# Designing a minibinder against an HpcH/HpaI aldolase/citrate lyase domain

How do you hold on to a surface that mixes backbone hydrogen-bonding groups, greasy side chains and charges? Each needs a different partner, and covering a polar group costs it its water. That was the problem posed by this HpcH/HpaI aldolase/citrate lyase domain-containing protein from an Actinomycetes bacterium.

The target: MGVLTPITVFGLIESSTAVVALINDSQIPSRVSRLALGMADLLHDLGVQTNTPGIFQDLAMASLVLASAVNTLSPPIASPHFTLRDSEGLRVSALRARSMGFGGQLCIHPEQIPVIKECFAVNADDQSWAQKVISHWNDLDNNKKGAIVVDGELVDEAMIKRARAILKLLA

The starting 80-residue binder: GDEDDLENAEVIAVKIQDFKKVTNEFLDKVVKKAEKLKGENNLTIKKSDLDKDIGTFEYEKYIILLPKGKIVLIIDPDDV

Here is the predicted structure of the unmutated complex.
């Protein structure tokens, strides 16, 4: 009998009512650690008959990203790609979600997991940047830690926070 | 991973229709129920259910708040 791992709660957003609540800055319970998007049920609720990107899909995705940021949650989890055995389409949807600020994607079959993990992995350029920035920041006198220049780029405290977040994902 | 390791994914997705009704107290009860179901070995996903076409596998004992068969979750936490 081992020690039970605490259960993590995602808030699944899959209705127009829930999306509007996020837009209106409704308070998210602290027990919810991340938001996840149920696009298929949302589009059905809206009467939208397409599974291609469009204004409502983008609004819903943006709403989750903004609500997550405002509530200091981890990045949200994107809706699944509902076409099995379609690694190309899955990769396109995953990389788009990542570019919009999502931190992962639900899947409907374990065969999708390796593609999703690859698409959301911290790449070498991001890792190198984060390591370089933190190294330079840690070398500075505390009285001089307002803003610094790393490889010709101005780095302030906000960028240090971003760099730390990247390194935390790697640990 | 392994078929027997599906229990390592200790994530539930709770459908949120109305944030006023989904309180921390409500979520604590949902988590407690999920922990009880896991302890009874009732929180499992069969590998054969994963081989079905899109969105058809049953997850009846996953969480009591989700409609049966309407939500497909990331199933193996070792892969996420």
């Amino acid at each position: 009998m081992g020690v039970l791992t605490p259960i993590t709660v995602f808030g699944l957003i899959e209705s127009s009512t829930a999306v509007v609540a996020l837009i209106n800055d409704s308070q998210i319970p602290s027990r919810v650690s991340r938001l996840a998007l149920g696009m298929a049920d949302l589009l059905h609720d809206l009467g939208v008959q397409t599974n291609t990107p469009g204004i409502f899909q983008d609004l819903a995705m943006a709403s989750l990203v903004l609500a997550s940021a405002v509530n200091t949650l981890s990045p949200p989890i994107a809706s699944p790609h509902f076409t099995l055995r379609d690694s190309e389409g899955l990769r396109v949807s995953a990389l788009r979600a990542r570019s919009m600020g999502f931190g992962g994607q639900l899947c409907i079959h374990p065969e999708q997991i390796p593609v999703i993990k690859e698409c959301f992995a911290v790449n070498a350029d991001d890792q190198s940047w984060a390591q370089k920035v933190i190294s330079h920041w840690n070398d500075l006198d505390n009285n001089k830690k307002g803003a610094i220049v790393v490889d010709g780029e101005l780095v302030d405290e906000a960028m240090i926070k971003r760099a730390r977040a990247i390194l935390k994902l790697l640990a | 991973g392994d078929e027997d390791d599906l229990e390592n994914a200790e994530v539930i997705a709770v459908k949120i229709q109305d944030f006023k009704k989904v309180t921390n107290e409500f979520l604590d009860k949902v988590v407690k129920k999920a922990e009880k179901l896991k302890g009874e070995n009732n929180l499992t996903i069969k590998k054969s259910d994963l081989d079905k076409d899109i969105g058809t596998f049953e997850y009846e004992k996953y969480i009591i708040l989700l409609p049966k068969g309407k939500i497909v979750l990331i199933i193996d936490p070792d892969d996420v």

All structures and binding effects here were computed, and none was tested experimentally. Every mutation was in the binder, and the residues it touched were the target's. Each variant was compared with the best design so far, the reference.

## 1. Positions 24 and 74

We began with asparagine 24 to phenylalanine and isoleucine 74 to phenylalanine. Asn24 had packed on target Pro29 and hydrogen-bonded to Ser30 and Arg31; Ile74 had no steady contact. The pair was predicted to be detrimental to binding. No reliable pose emerged, though losing those hydrogen bonds was a plausible cost.

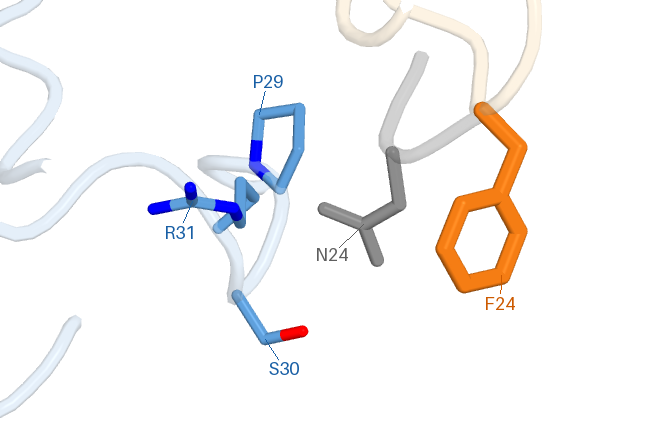
Asparagine 24 to phenylalanine near target Pro29, Ser30 and Arg31, with the old side chain gray, the new one orange and target residues blue. Here and below, any dashes link polar atoms that lie close in one sampled model; the text goes by what most predictions agree on, which may be fewer bonds.

## 2. Positions 39 and 50

Next came glycine 39 to lysine and leucine 50 to phenylalanine. Only Leu50 had a steady contact, with target Pro110. The consequence was improved predicted binding, and this became the reference. Phe50 covered both His109 and Pro110, while Lys39 made no lasting contact, so the broader aromatic face was the likelier contributor.

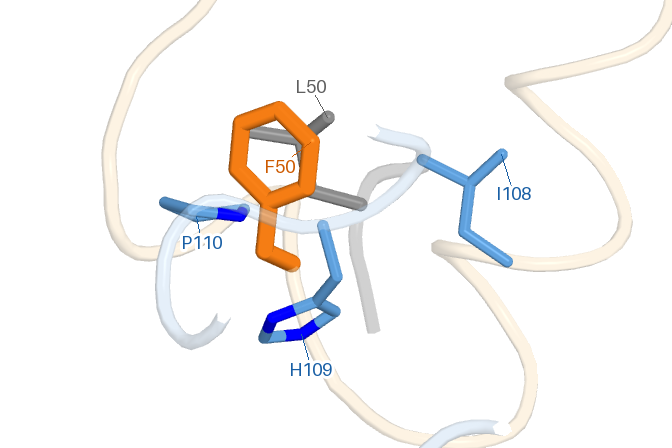
Leucine 50 to phenylalanine beside target Ile108, His109 and Pro110.

## 3. Positions 19 and 28

This variant combined phenylalanine 19 to leucine with aspartate 28 to tryptophan. Phe19 had rested on target Ala21, Leu22, Ser26, Ile28 and Pro29, and Asp28 had formed a salt bridge with Arg31. Modelled binding was diminished. Leu19 kept only Ala21 and Trp28 found no partner, so either loss could have mattered.

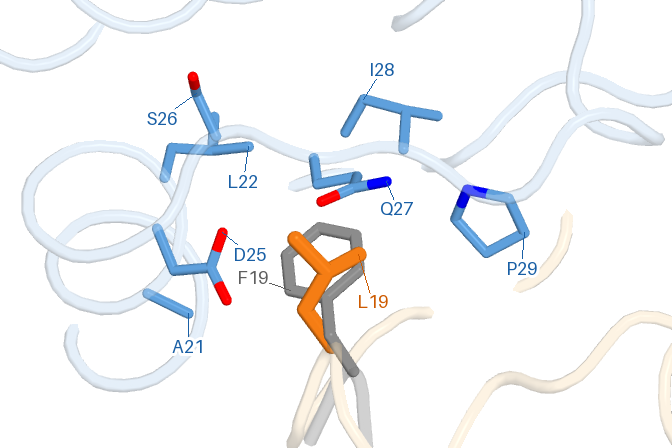
Phenylalanine 19 to leucine near target Ala21, Leu22, Ile28 and Pro29.

## 4. Positions 12 and 38

Now take isoleucine 12 to valine with lysine 38 to valine. Ile12 had packed on target Ile7 and Val9 and paired its backbone with Thr8 and Phe10; Lys38 had no stable partner. In a word, the prediction was neutral, so the reference stayed. Val12 lost Val9 but kept the backbone bonds, probably because valine also suits a strand.

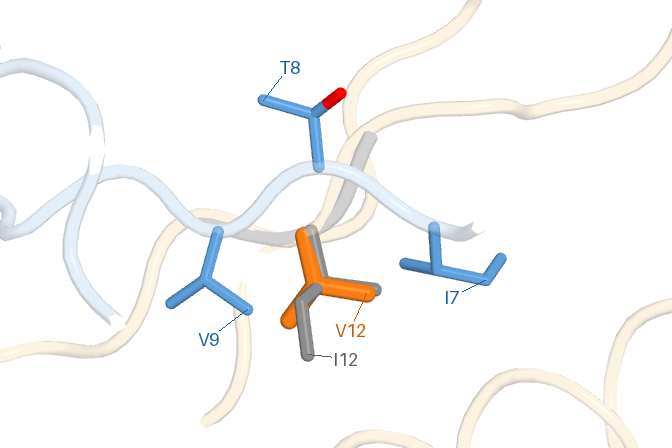
Isoleucine 12 to valine beside target Ile7, Thr8 and Val9.

## 5. Positions 12 and 13

Then came isoleucine 12 to proline, at that same paired position, and alanine 13 to serine, where alanine had grazed target Phe10 and Leu12. Relative to the reference, predicted binding was far worse. The model found no convincing pose. Proline lacks the amide hydrogen that strand pairing uses, making it the natural suspect.

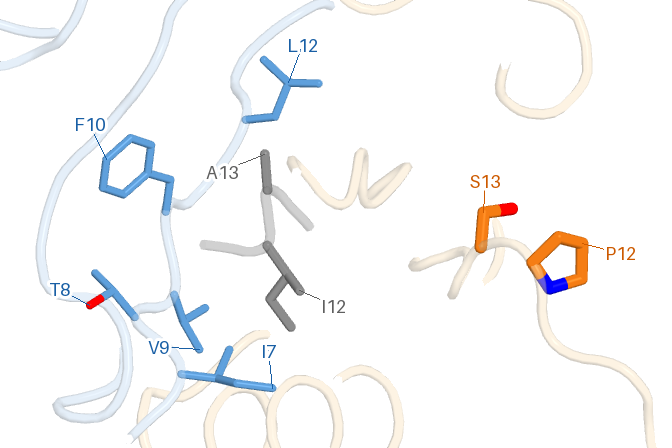
Isoleucine 12 to proline and alanine 13 to serine, laid onto the earlier pose near target Ile7 to Phe10 and Leu12.

## 6. Positions 12, 24, 62 and 67

Isoleucine 12 to valine returned, with asparagine 24 to aspartate, tyrosine 62 to histidine and proline 67 to tyrosine. Ile12 and Asn24 had the contacts we saw earlier, Tyr62 had none that persisted, and Pro67 had brushed target Lys117. Per the model, recognition was greatly enhanced, and all four mutations entered the reference.

Asp24 formed a salt bridge with target Arg31. Tyr67 packed on Phe10 and Ile77 and hydrogen-bonded to Arg34, using both ring and hydroxyl. Val12 kept isoleucine's contacts, and His62 added none. The new charge pair and the tyrosine seemed the likeliest causes, though neither was isolated.

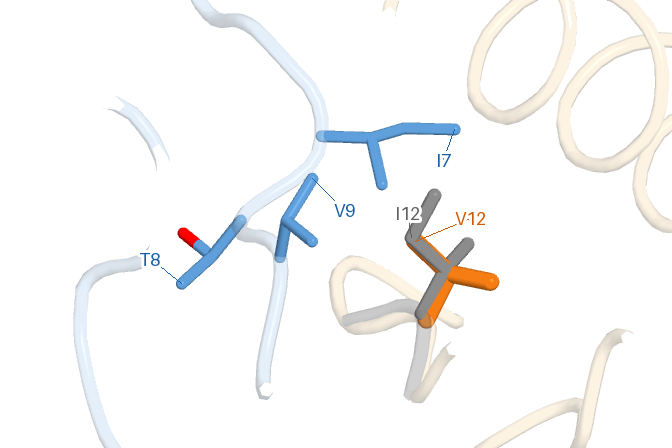
Isoleucine 12 to valine against target Ile7, Thr8 and Val9.

## 7. Positions 17 and 69

Here we had glutamine 17 to lysine and glycine 69 to aspartate. Gln17 had hydrogen-bonded to target Ser15, and Gly69 had skimmed Ile113. Applied to this binder, the mutations were predicted to be beneficial, and both were carried forward. Lys17 only grazed Thr17 and Ala18, but Asp69 formed a salt bridge with Lys117, which probably helped. Binder Ile16, Asp51 and Leu66 also gained contacts.

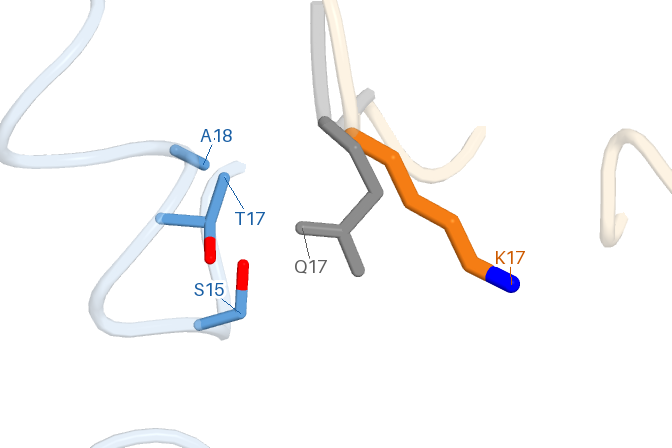
Glutamine 17 to lysine near target Ser15, Thr17 and Ala18.

## 8. Positions 11, 51, 56 and 67

This variant carried valine 11 to alanine, aspartate 51 to tyrosine, threonine 56 to valine and tyrosine 67 to asparagine. Val11 had touched target Phe10, Asp51 and Thr56 had made backbone bonds to His109 and Ile108, and Tyr67 had engaged Phe10, Ile77 and Arg34. Computed binding worsened sharply. The pose shifted, and of the new residues only Ala11 held contact. Binder Leu66 also lost its backbone bond to Cys107, suggesting that this side of the interface had loosened.

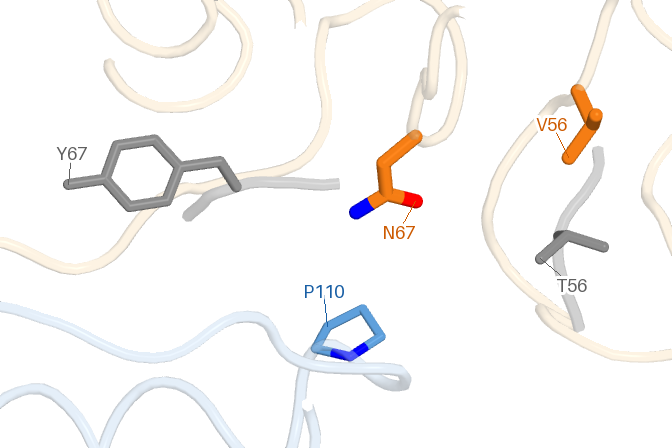
Tyrosine 67 to asparagine and threonine 56 to valine, with the old binder laid onto the new pose and target Pro110 drawn.

## 9. Positions 51 and 59

Consider aspartate 51 to glutamate with tyrosine 59 to valine. Asp51 had bonded through its backbone to target His109; Tyr59 had no regular contact. Predicted binding was preserved, and the reference stood. Glu51 kept the charge and the bond, and Val59 stayed clear, so apparently little had changed.

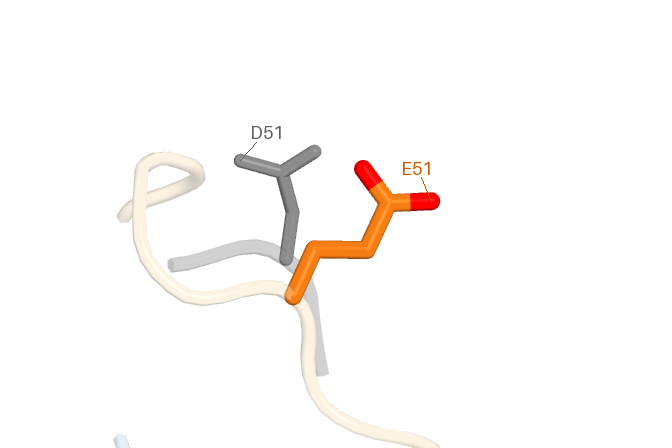
Aspartate 51 to glutamate, with no target residue close enough to draw.

## 10. Positions 10, 31, 53 and 66

Next were glutamate 10 to lysine, valine 31 to isoleucine, aspartate 53 to lysine and leucine 66 to phenylalanine. Glu10 had paired with target Thr8, Val31 had grazed Ile7, Val9 and Arg31, Asp53 had bridged to Arg85, and Leu66 had packed on Cys107, His109, Pro110 and Ile113. My one-word summary of the prediction would be worse.

Lys10 added packing on target Thr5, Ile31 packed on Val9, and Phe66 traded Ile113 for Ile108. The charge reversal at 53 removed the salt bridge, perhaps outweighing those gains.

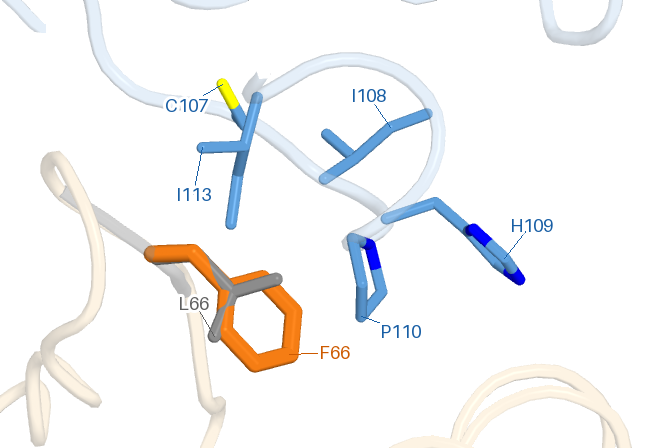
Leucine 66 to phenylalanine among target Cys107 to Pro110 and Ile113.

## 11. Positions 13, 14, 24 and 31

We then had alanine 13 to glutamate, valine 14 to leucine, aspartate 24 to glutamate and valine 31 to phenylalanine. Val14 had paired with target Phe10 and Leu12, Asp24 had held Arg31, and the others had touched only lightly. Compared with the reference, this was expected to bind far worse. No dependable pose appeared. Every side chain had grown, so crowding was possible, but unconfirmed.

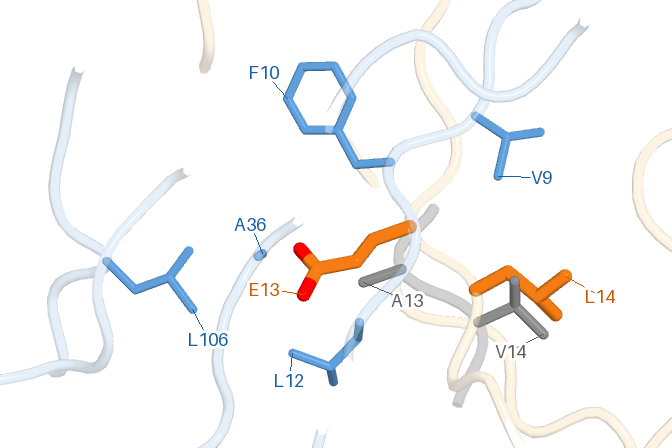
Valine 14 to leucine and alanine 13 to glutamate near target Val9, Phe10, Leu12, Ala36 and Leu106.

## 12. Positions 11 and 35

Take valine 11 to glycine and glutamate 35 to aspartate. The original residues had packed on target Phe10 and Ile7, respectively. According to the model, recognition was severely impaired. Gly11 merely brushed Ile7 and Thr8, and Asp35 lost contact. Beyond the missing packing, glycine's flexibility may have unsettled the binder's strand.

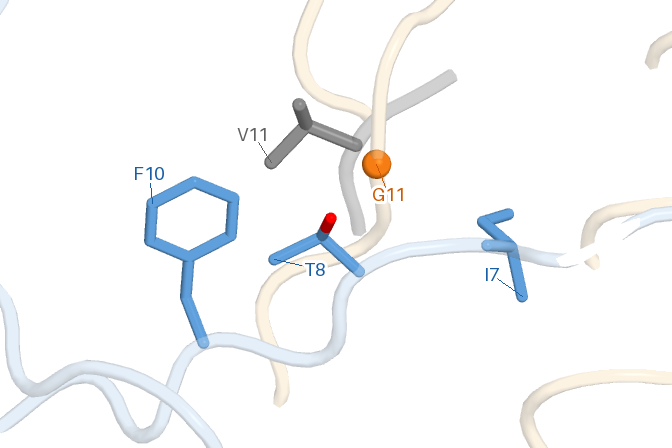
Valine 11 to glycine near target Ile7, Thr8 and Phe10.

## 13. Positions 10 and 19

Now came glutamate 10 to glutamine and phenylalanine 19 to asparagine. Glu10 had paired with target Thr8, and Phe19 had covered Ile13, Ala21, Leu22 and Ile28. These mutations were predicted to be neutral and were not kept. Gln10 retained its pairing and packed on Ile7. Asn19 still touched Leu22 and Ile28 and hydrogen-bonded to the backbone of Leu22, Asp25 and Gln27, possibly compensating for the missing ring.

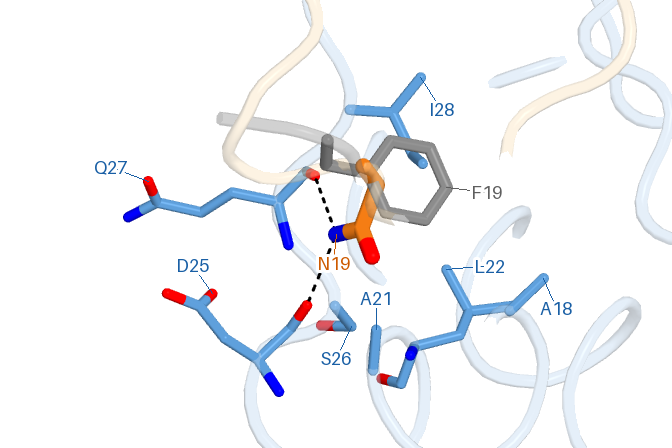
Phenylalanine 19 to asparagine near target Ala21, Leu22 and Asp25 to Ile28.

## 14. Positions 14 and 34

Valine 14 to aspartate came with alanine 34 to asparagine. Val14 had paired with target Phe10 and Leu12, and Ala34 had just reached Ile7. Modelled binding worsened greatly, with no trustworthy pose to inspect. Aspartate is a poor strand former and costly to bury, so it may have disrupted the pairing.

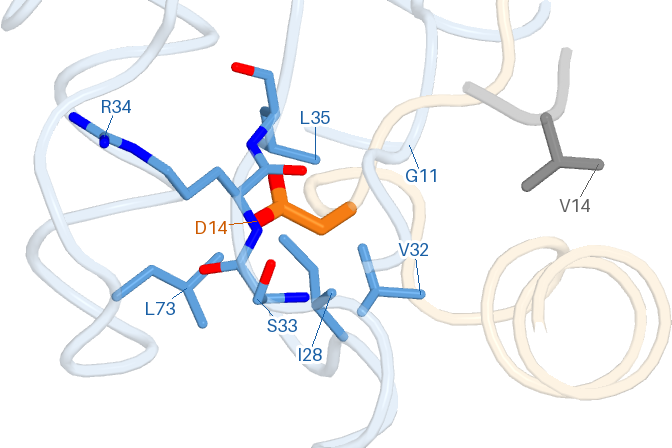
Valine 14 to aspartate, laid onto the earlier pose near target Gly11, Ile28 and Val32 to Leu35.

## 15. Positions 19 and 72

Phenylalanine 19 to leucine reappeared, alongside valine 72 to tryptophan. Phe19 had covered its hydrophobic patch, and Val72 had grazed target Leu106. Predicted binding was reduced. Leu19 kept only Ala21 and Leu22, without asparagine's compensating bonds. Trp72 packed on Phe10, Ala36, Ile77 and Leu106, but binder Tyr67 lost Phe10 and Arg34. The two rings may have competed for space.

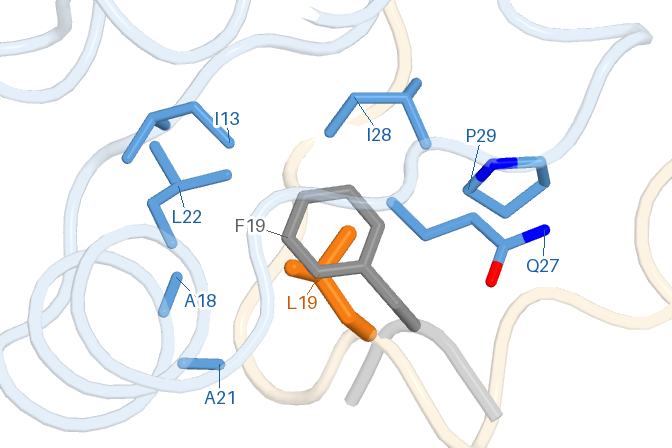
Phenylalanine 19 to leucine near target Ile13, Ala21, Leu22 and Ile28.

## 16. Positions 11 and 50

Here the mutations were valine 11 to glutamate and phenylalanine 50 to leucine. Val11 had packed on target Phe10, and Phe50 on His109 and Pro110. In a word, the forecast was worse. Glu11 still touched Phe10, placing a charge by a greasy ring, and Leu50 lost His109. Either could have explained the decline.

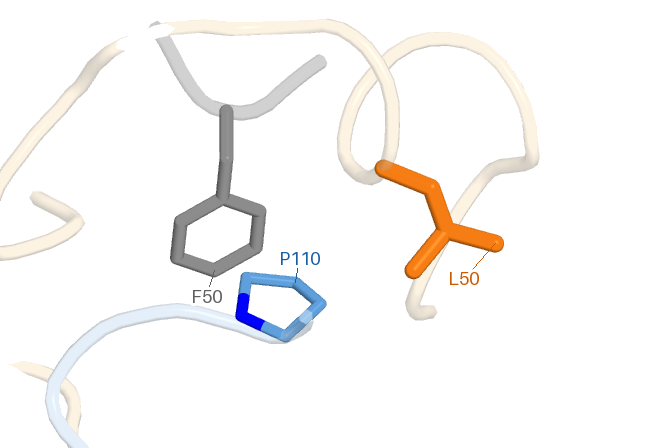
Phenylalanine 50 to leucine, with the old binder laid onto the new pose near target Pro110.

## 17. Positions 15, 22, 35 and 66

This variant joined lysine 15 to tyrosine, valine 22 to methionine, glutamate 35 to aspartate and leucine 66 to alanine. Lys15 had bridged to target Glu14, Val22 had packed on Pro29, Glu35 on Ile7, and Leu66 around Pro110. Against the reference, the model suggested weaker binding.

Tyr15 packed on target Leu12 and Glu14 without the salt bridge, Met22 and Asp35 hardly touched their partners, and Ala66 kept only its backbone bond. Binder Asp24 also lost its salt bridge, so the cost was probably shared.

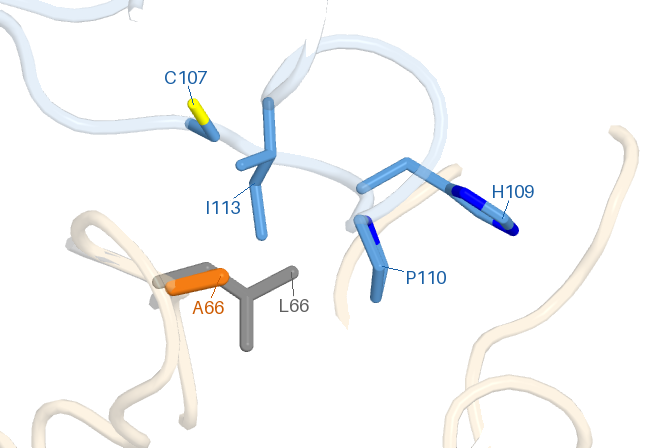
Leucine 66 to alanine near target Cys107, His109, Pro110 and Ile113.

## What the predictions favored

The best design was variant 7, which accumulated the mutations of variants 2, 6 and 7. It had a confidently modelled interface and was predicted to bind far better than the start.

Its sequence: GDEDDLENAEVVAVKIKDFKKVTDEFLDKVVKKAEKLKKENNLTIKKSDFDKDIGTFEYEKHIILLYKDKIVLIIDPDDV

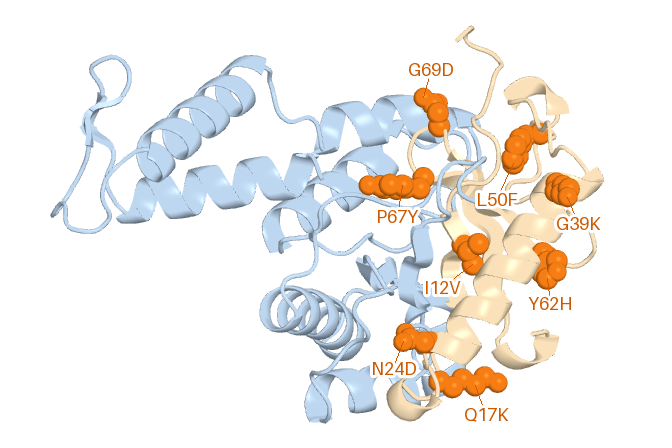
The final complex, with the target pale blue, the binder pale orange and side chains that differ from the start as orange spheres.

The predictions favored a binder strand, through positions 10 to 16, paired with target Thr8, Phe10 and Leu12, with valine at 11 and 14 and valine or isoleucine at 12. Backbone bonds from binder 56 and 66 to target Ile108 and Cys107 held another stretch.

Around these, the preferred design placed phenylalanine 50 on target His109 and Pro110, leucine 66 beside it, and tyrosine 67 against Phe10, Ile77 and Arg34. Position 19 accepted an aromatic ring or a hydrogen-bonding asparagine. Charges were matched: binder aspartates 24 and 28 with target Arg31, 53 with Arg85 and 69 with Lys117, and lysine 15 with Glu14.

Because mutations always came in groups, the warnings remain inferences. The models argued against proline, glycine or acidic residues in the middle of the pairing strand, against breaking salt bridges or trimming packed side chains without compensation, and against added bulk that displaces an existing contact.